Nanobody variants against bacteriophage lambda head decoration protein D

The target, lambda head decoration protein D: MRRQKITVTTAADGSATVYSPRLSGKIHSIHYVKGDYVDGVDFAITAEATGENLWTEANVNASAVRYPRVPTHSPAGAAALYAAGGTGVLASPGLANDRVKIVLAQGGASKTGTFHVLVD

The starting binder, a nanobody (VHH): EVQLVESGGGVVQPGGSLRLSCAASGFTFSFPIMEWVRQAPGKGPEWVSSIGFDGKYILYADSVKGRFTISRDNSKNTLYLQMNSLRPEDTALYYCARGKAGAGYGYRGSYDYSSQGTLVTVSS

The site centres on the strands and loops from target Asp42 to Ala58, together with Arg66 to Pro71 and a strand running from Val103 to Ala105. Numbering is sequential along each chain and follows no antibody scheme. Every structure and binding outcome here comes from computation, not experiment. Each variant is built on and compared with the current lead, initially the starting design.

What happens when I33H and Y107F are made together? Predicted binding is reduced. Binder Ile33 rests against target Asn53, while binder Tyr107 has no consistent partner. The variant cannot be placed reliably on the target, and the pair does not show how much each edit matters.

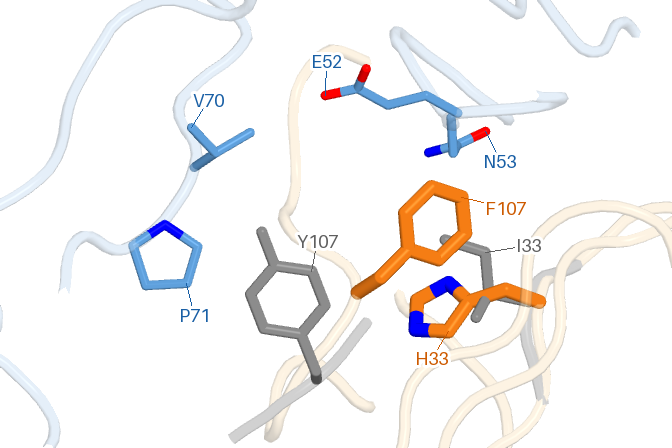
I33H and Y107F are laid onto the earlier pose near target Glu52, Asn53, Val70 and Pro71, with old side chains gray, new ones orange and target residues blue. Only one of the repeated predictions is pictured each time, with dashes for its possible hydrogen bonds; some don't hold up in repeat predictions, and the text doesn't count them.

How does P32Y fare? It sharply reduces predicted binding. Binder Pro32 only grazes target Thr56, yet with tyrosine there is no dependable binding position. So faint a contact does not explain the loss, though removing proline's rigid ring may alter the loop.

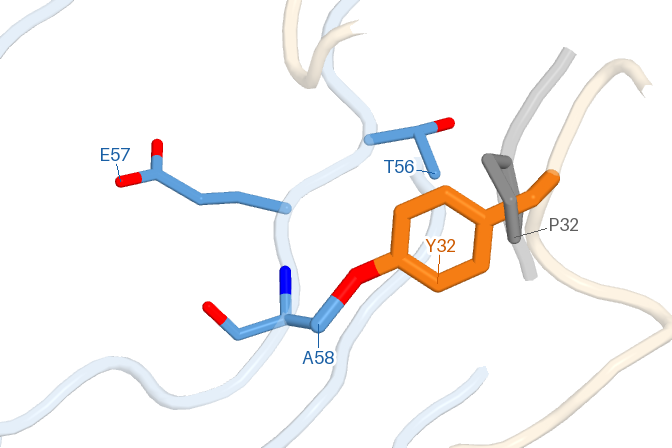
P32Y is shown beside target Thr56, Glu57 and Ala58.

What does G104V do? Predicted binding is greatly reduced. The backbone of binder Gly104 hydrogen-bonds to target Asn53, and the valine variant has no convincing fit. A branched side chain probably crowds this close approach or resists a bend that glycine allows.

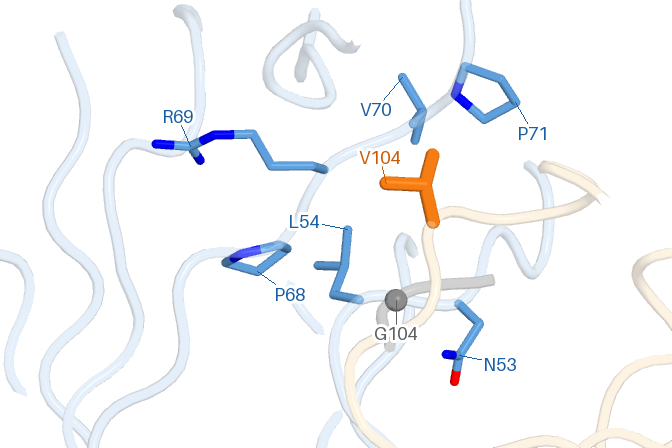
G104V is overlaid on the earlier pose among target Asn53, Leu54 and Pro68 to Pro71.

What about Y107I alone? This edit reduces predicted binding. Binder Tyr107 holds no lasting contact, but isoleucine leaves the nanobody's placement uncertain. The contacts offer no explanation.

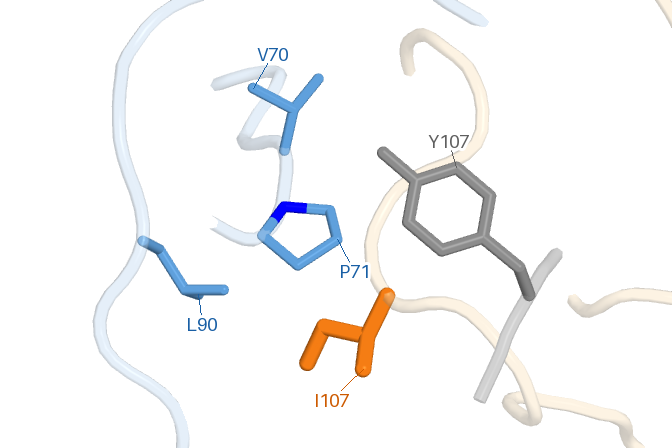
Y107I is laid onto the earlier pose near target Val70, Pro71 and Leu90.

How do Y105T and Y107T behave as a pair? Together they reduce predicted binding. Binder Tyr105 lies against target Glu52, Asn53 and Val70, a span that threonine is probably too short to cover. No reliable complex emerges, however, and the edit at binder position 107 may contribute too.

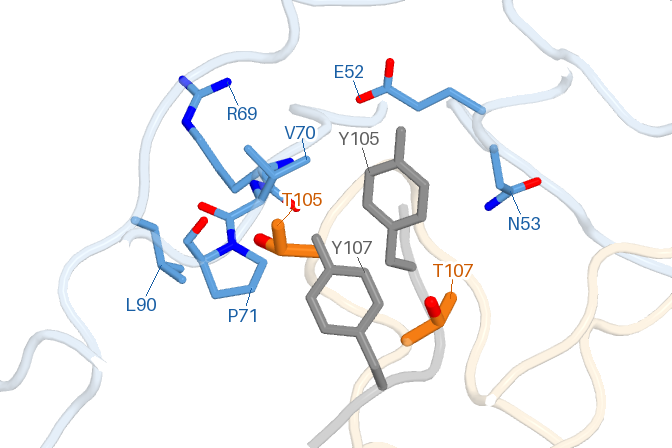
Y105T and Y107T are overlaid on the earlier pose near target Glu52, Asn53, Val70 and Pro71.

What follows from F53H with Y107G? Predicted binding is improved, and this variant becomes the current lead. Binder Phe53 touches target Ala44, Thr46 and Val103, whereas the smaller, more polar histidine keeps only Ala44. Binder position 107 has no steady partner before or after, but the backbone of binder Gly102 gains a hydrogen bond to target Asn53. Glycine may let that loop settle closer, though neither edit can be credited alone.

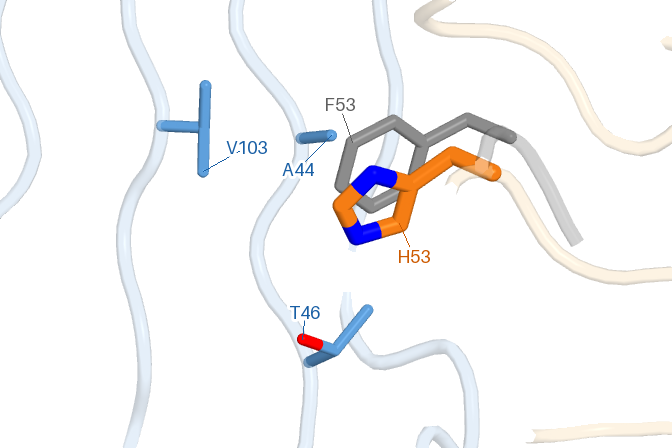
F53H is shown with target Ala44, Thr46 and Val103.

Does I33L make a difference? Yes, predicted binding is reduced. Binder Ile33 leans on target Asn53, and leucine does not maintain that contact. The two side chains are the same size, so where they branch seems to matter.

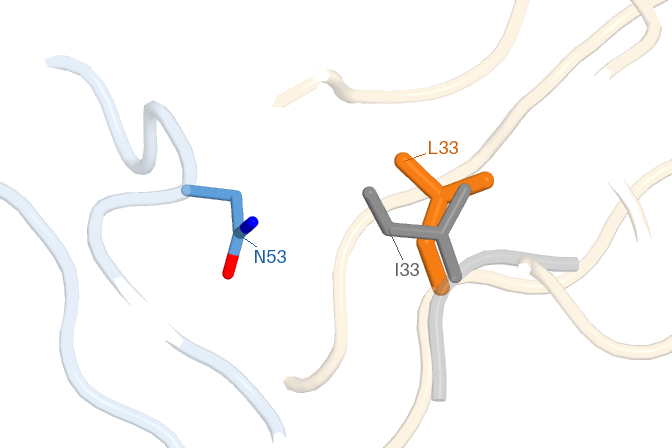
I33L is shown next to target Asn53.

What comes of combining Y57T and A103L? Predicted binding is strongly reduced, with no trustworthy placement. In the current lead, binder Tyr57 covers target Gly51 and Glu52, and binder Ala103 nestles against target Trp55, Arg66 and Pro68. Threonine may cover too little of the first patch, leucine may overfill the second, or both.

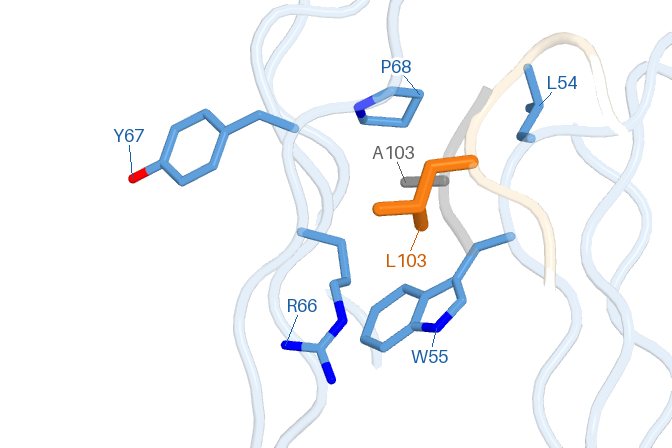
A103L is shown among target Leu54, Trp55, Arg66, Tyr67 and Pro68.

And H53T with D54Y? This pair reduces predicted binding. Binder Asp54 forms a salt bridge with target Lys101, which the uncharged tyrosine merely brushes. Binder His53 sits against target Ala44, while threonine only skims Ala44 and Thr46. Losing the charge pair is a plausible cause, but the two effects are not separated.

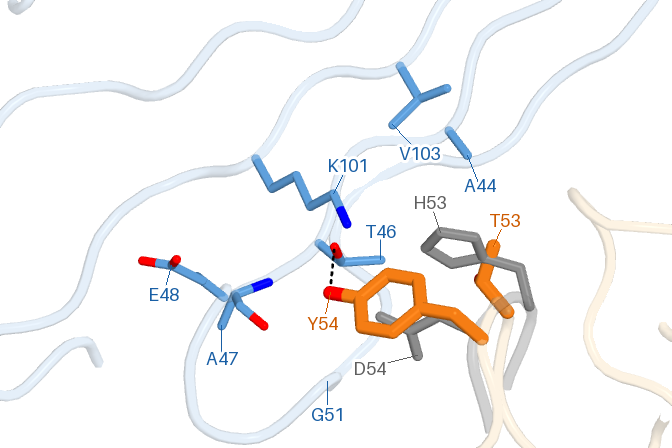
H53T and D54Y are shown near target Ala44, Thr46, Glu48 and Lys101.

What is the effect of K56Y? Predicted binding is greatly reduced. Binder Lys56 hydrogen-bonds to the backbone of target Glu48 and lies along target Gly51. The variant has no well-defined bound position, perhaps because a rigid ring cannot reach into this loop as the flexible lysine does.

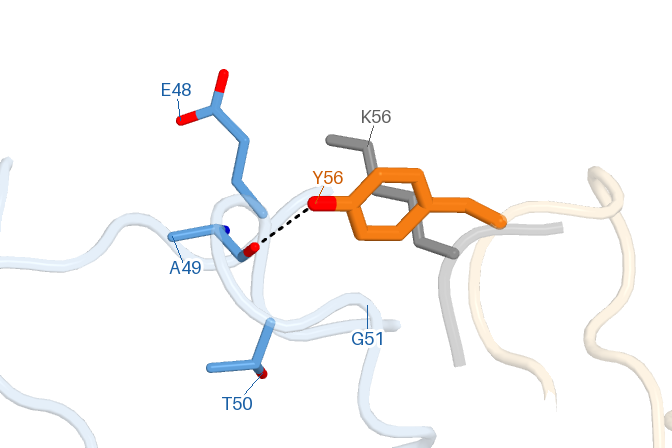
K56Y is shown beside target Glu48, Ala49, Thr50 and Gly51.

How does P32Y fare in the current lead, which carries F53H and Y107G? Here it improves predicted binding and is carried forward. Binder Pro32 grazes target Thr56, and tyrosine adds only a light touch on target Ala58. The larger changes lie elsewhere: binder His53 leaves target Ala44 to touch and hydrogen-bond with target Asn53, and binder Ala101 meets target Thr56. Meanwhile, binder Thr28 loses its hydrogen bond to target Asp42, and binder Phe31 loses contact with target Leu104. The benefit therefore looks indirect. Since the same edit sharply reduces predicted binding in the starting design, it appears to depend on one or both of the intervening edits.

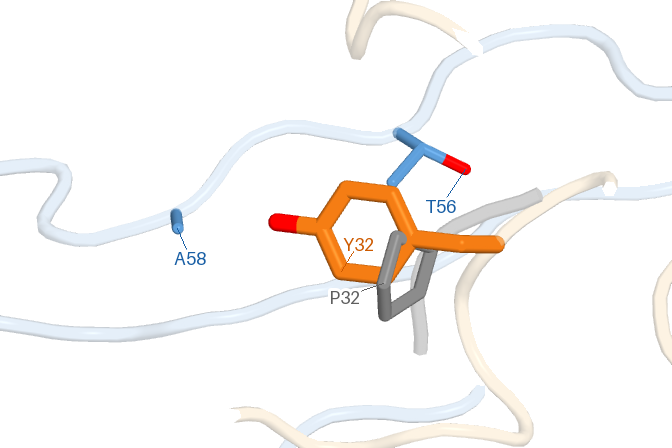
P32Y is shown with target Thr56 and Ala58.

What happens with F31S? Predicted binding is sharply reduced. Binder Phe31 spreads over target Asp42, Phe43, Ala44, Val103 and Ala105, while its backbone hydrogen-bonds to target Thr56. Serine yields no credible complex, probably because it is too small and polar for this largely hydrophobic patch.

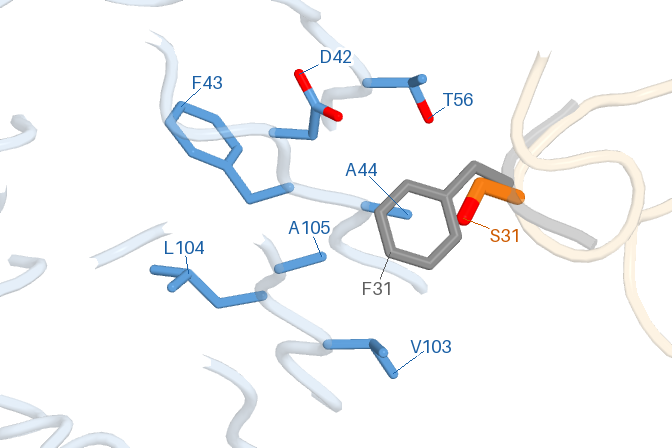
F31S is laid onto the earlier pose by target Asp42 to Ala44, Thr56 and Val103 to Ala105.

What does F31N do at the same position? It too greatly reduces predicted binding and leaves the placement unresolved. Asparagine is larger than serine but still polar, so both results suggest that these target strands need the broad nonpolar face of binder Phe31.

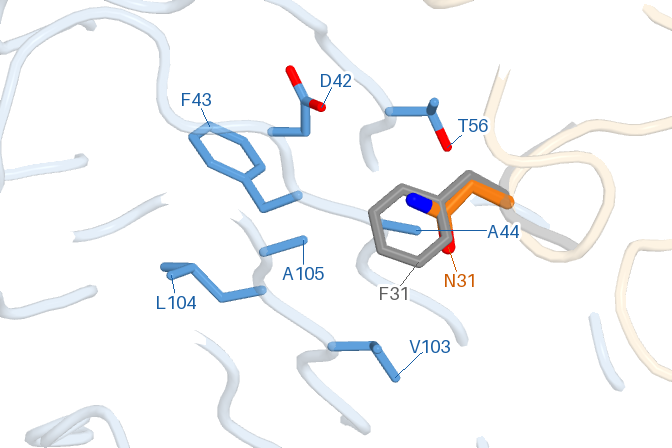
F31N is overlaid on the earlier pose by target Asp42 to Ala44, Thr56 and Val103 to Ala105.

How does the current lead respond to G107F? Its predicted binding is strongly reduced. Binder Gly107 just brushes target Pro71, and with phenylalanine no clear bound arrangement appears. The ring may crowd this spot, or the loop may need glycine's flexibility.

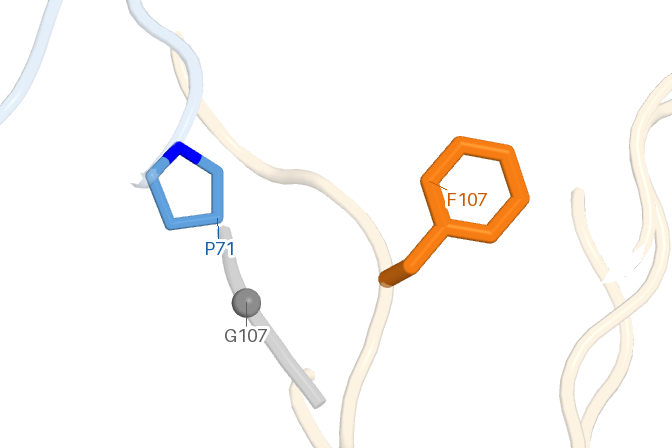
G107F is laid onto the earlier pose beside target Pro71.

What does H53Q change? Predicted binding is greatly improved, making this variant the current lead. Like histidine, binder Gln53 lies against target Thr46 and Asn53 and hydrogen-bonds to Asn53. It adds a hydrogen bond to target Thr56, and binder Phe31 regains contact with target Leu104. Glutamine's amide can both donate and accept hydrogen bonds, and its flexible chain probably helps it reach both polar partners.

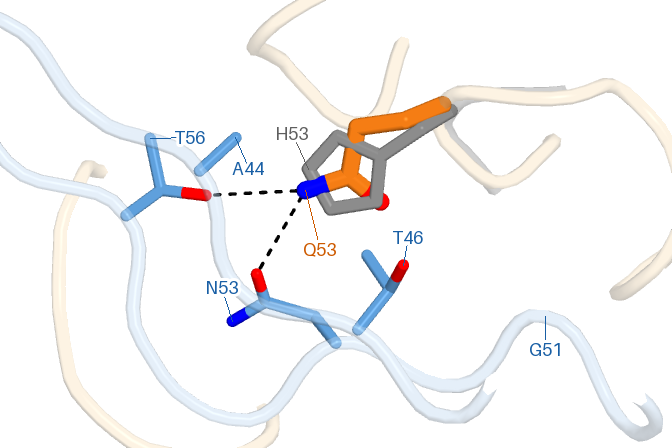
H53Q is shown among target Ala44, Thr46, Gly51, Asn53 and Thr56.

Where do Y32M and G102L leave the design? They leave it with reduced predicted binding. Binder Tyr32 now rests on target Thr56, which methionine scarcely reaches. Binder Leu102 keeps glycine's backbone hydrogen bond with target Thr56 and adds contacts with target Glu57 and Arg66, but loses the bond to target Asn53. Binder Gln53 also loses its contact with target Thr46 and its bond to Thr56, and binder Ala103 parts from target Trp55. The new contacts apparently do not repay these losses, which cannot be assigned to either edit alone.

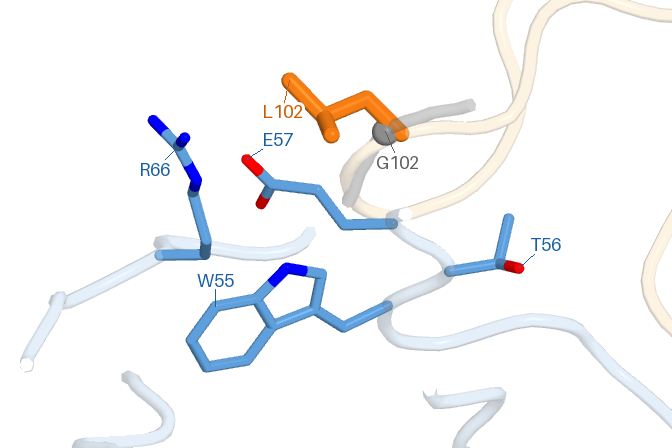
G102L is shown with target Trp55, Thr56, Glu57 and Arg66.

What results from Y32L with Y105M? Predicted binding is reduced. Binder Leu32 only skims target Thr56, where tyrosine sits closely. Binder Met105 retains tyrosine's backbone hydrogen bond with target Arg69 but touches target Val70 instead of Pro71. Binder Ala103 loses its backbone bond with target Arg69, and binder Gln53 again loses its contact with target Thr46 and its bond to Thr56. Both variants that replace Tyr32 disturb Gln53 in this way, hinting that the ring helps position it, although each carries a second edit.

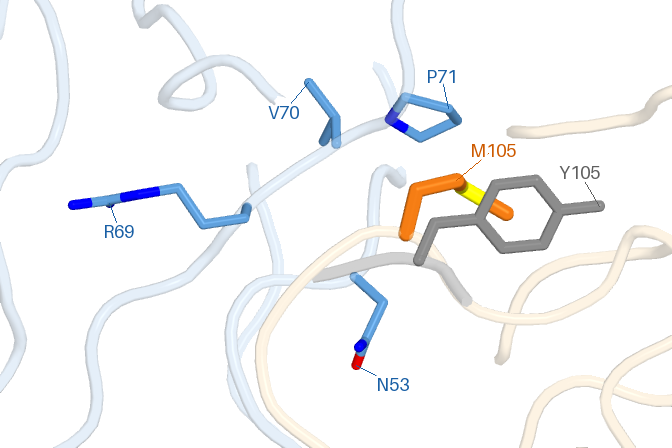
Y105M is shown near target Asn53, Arg69, Val70 and Pro71.

The best design overall carries P32Y, F53Q and Y107G, and its predicted binding is greatly improved over the start, with a confidently modelled interface. Its sequence is: EVQLVESGGGVVQPGGSLRLSCAASGFTFSFYIMEWVRQAPGKGPEWVSSIGQDGKYILYADSVKGRFTISRDNSKNTLYLQMNSLRPEDTALYYCARGKAGAGYGGRGSYDYSSQGTLVTVSS

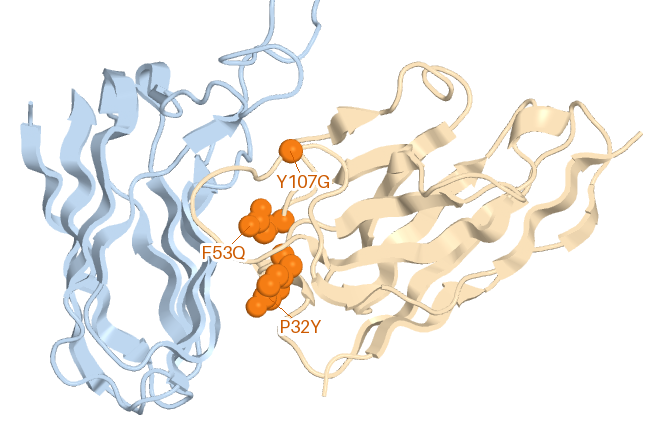
The final complex has the target in pale blue and the binder in pale orange, with side chains that differ from the start as orange spheres.

What does this target want from a binder? The predictions favor a large nonpolar ring at binder position 31, covering the target strands around Ala44 and Val103, and glutamine at binder position 53, bridging target Asn53 and Thr56. They also favor keeping binder Ile33 against target Asn53 and binder Lys56 at the backbone of target Glu48. Tyrosine at binder position 32 is favored only once F53H and Y107G have been made.

In the binder's long loop, the predictions favor small residues at Gly102, Ala103, Gly104 and Gly107, with the backbone from 102 to 105 hydrogen-bonding to target Asn53, Leu54, Thr56 and Arg69. Support for binder Gly102 and Ala103 comes only from paired edits, as does that for Asp54, Tyr57 and Tyr105. The changes most clearly expected to reduce binding are small polar side chains at binder position 31, leucine at 33, tyrosine at 56, and added bulk in place of glycine at 104 or 107.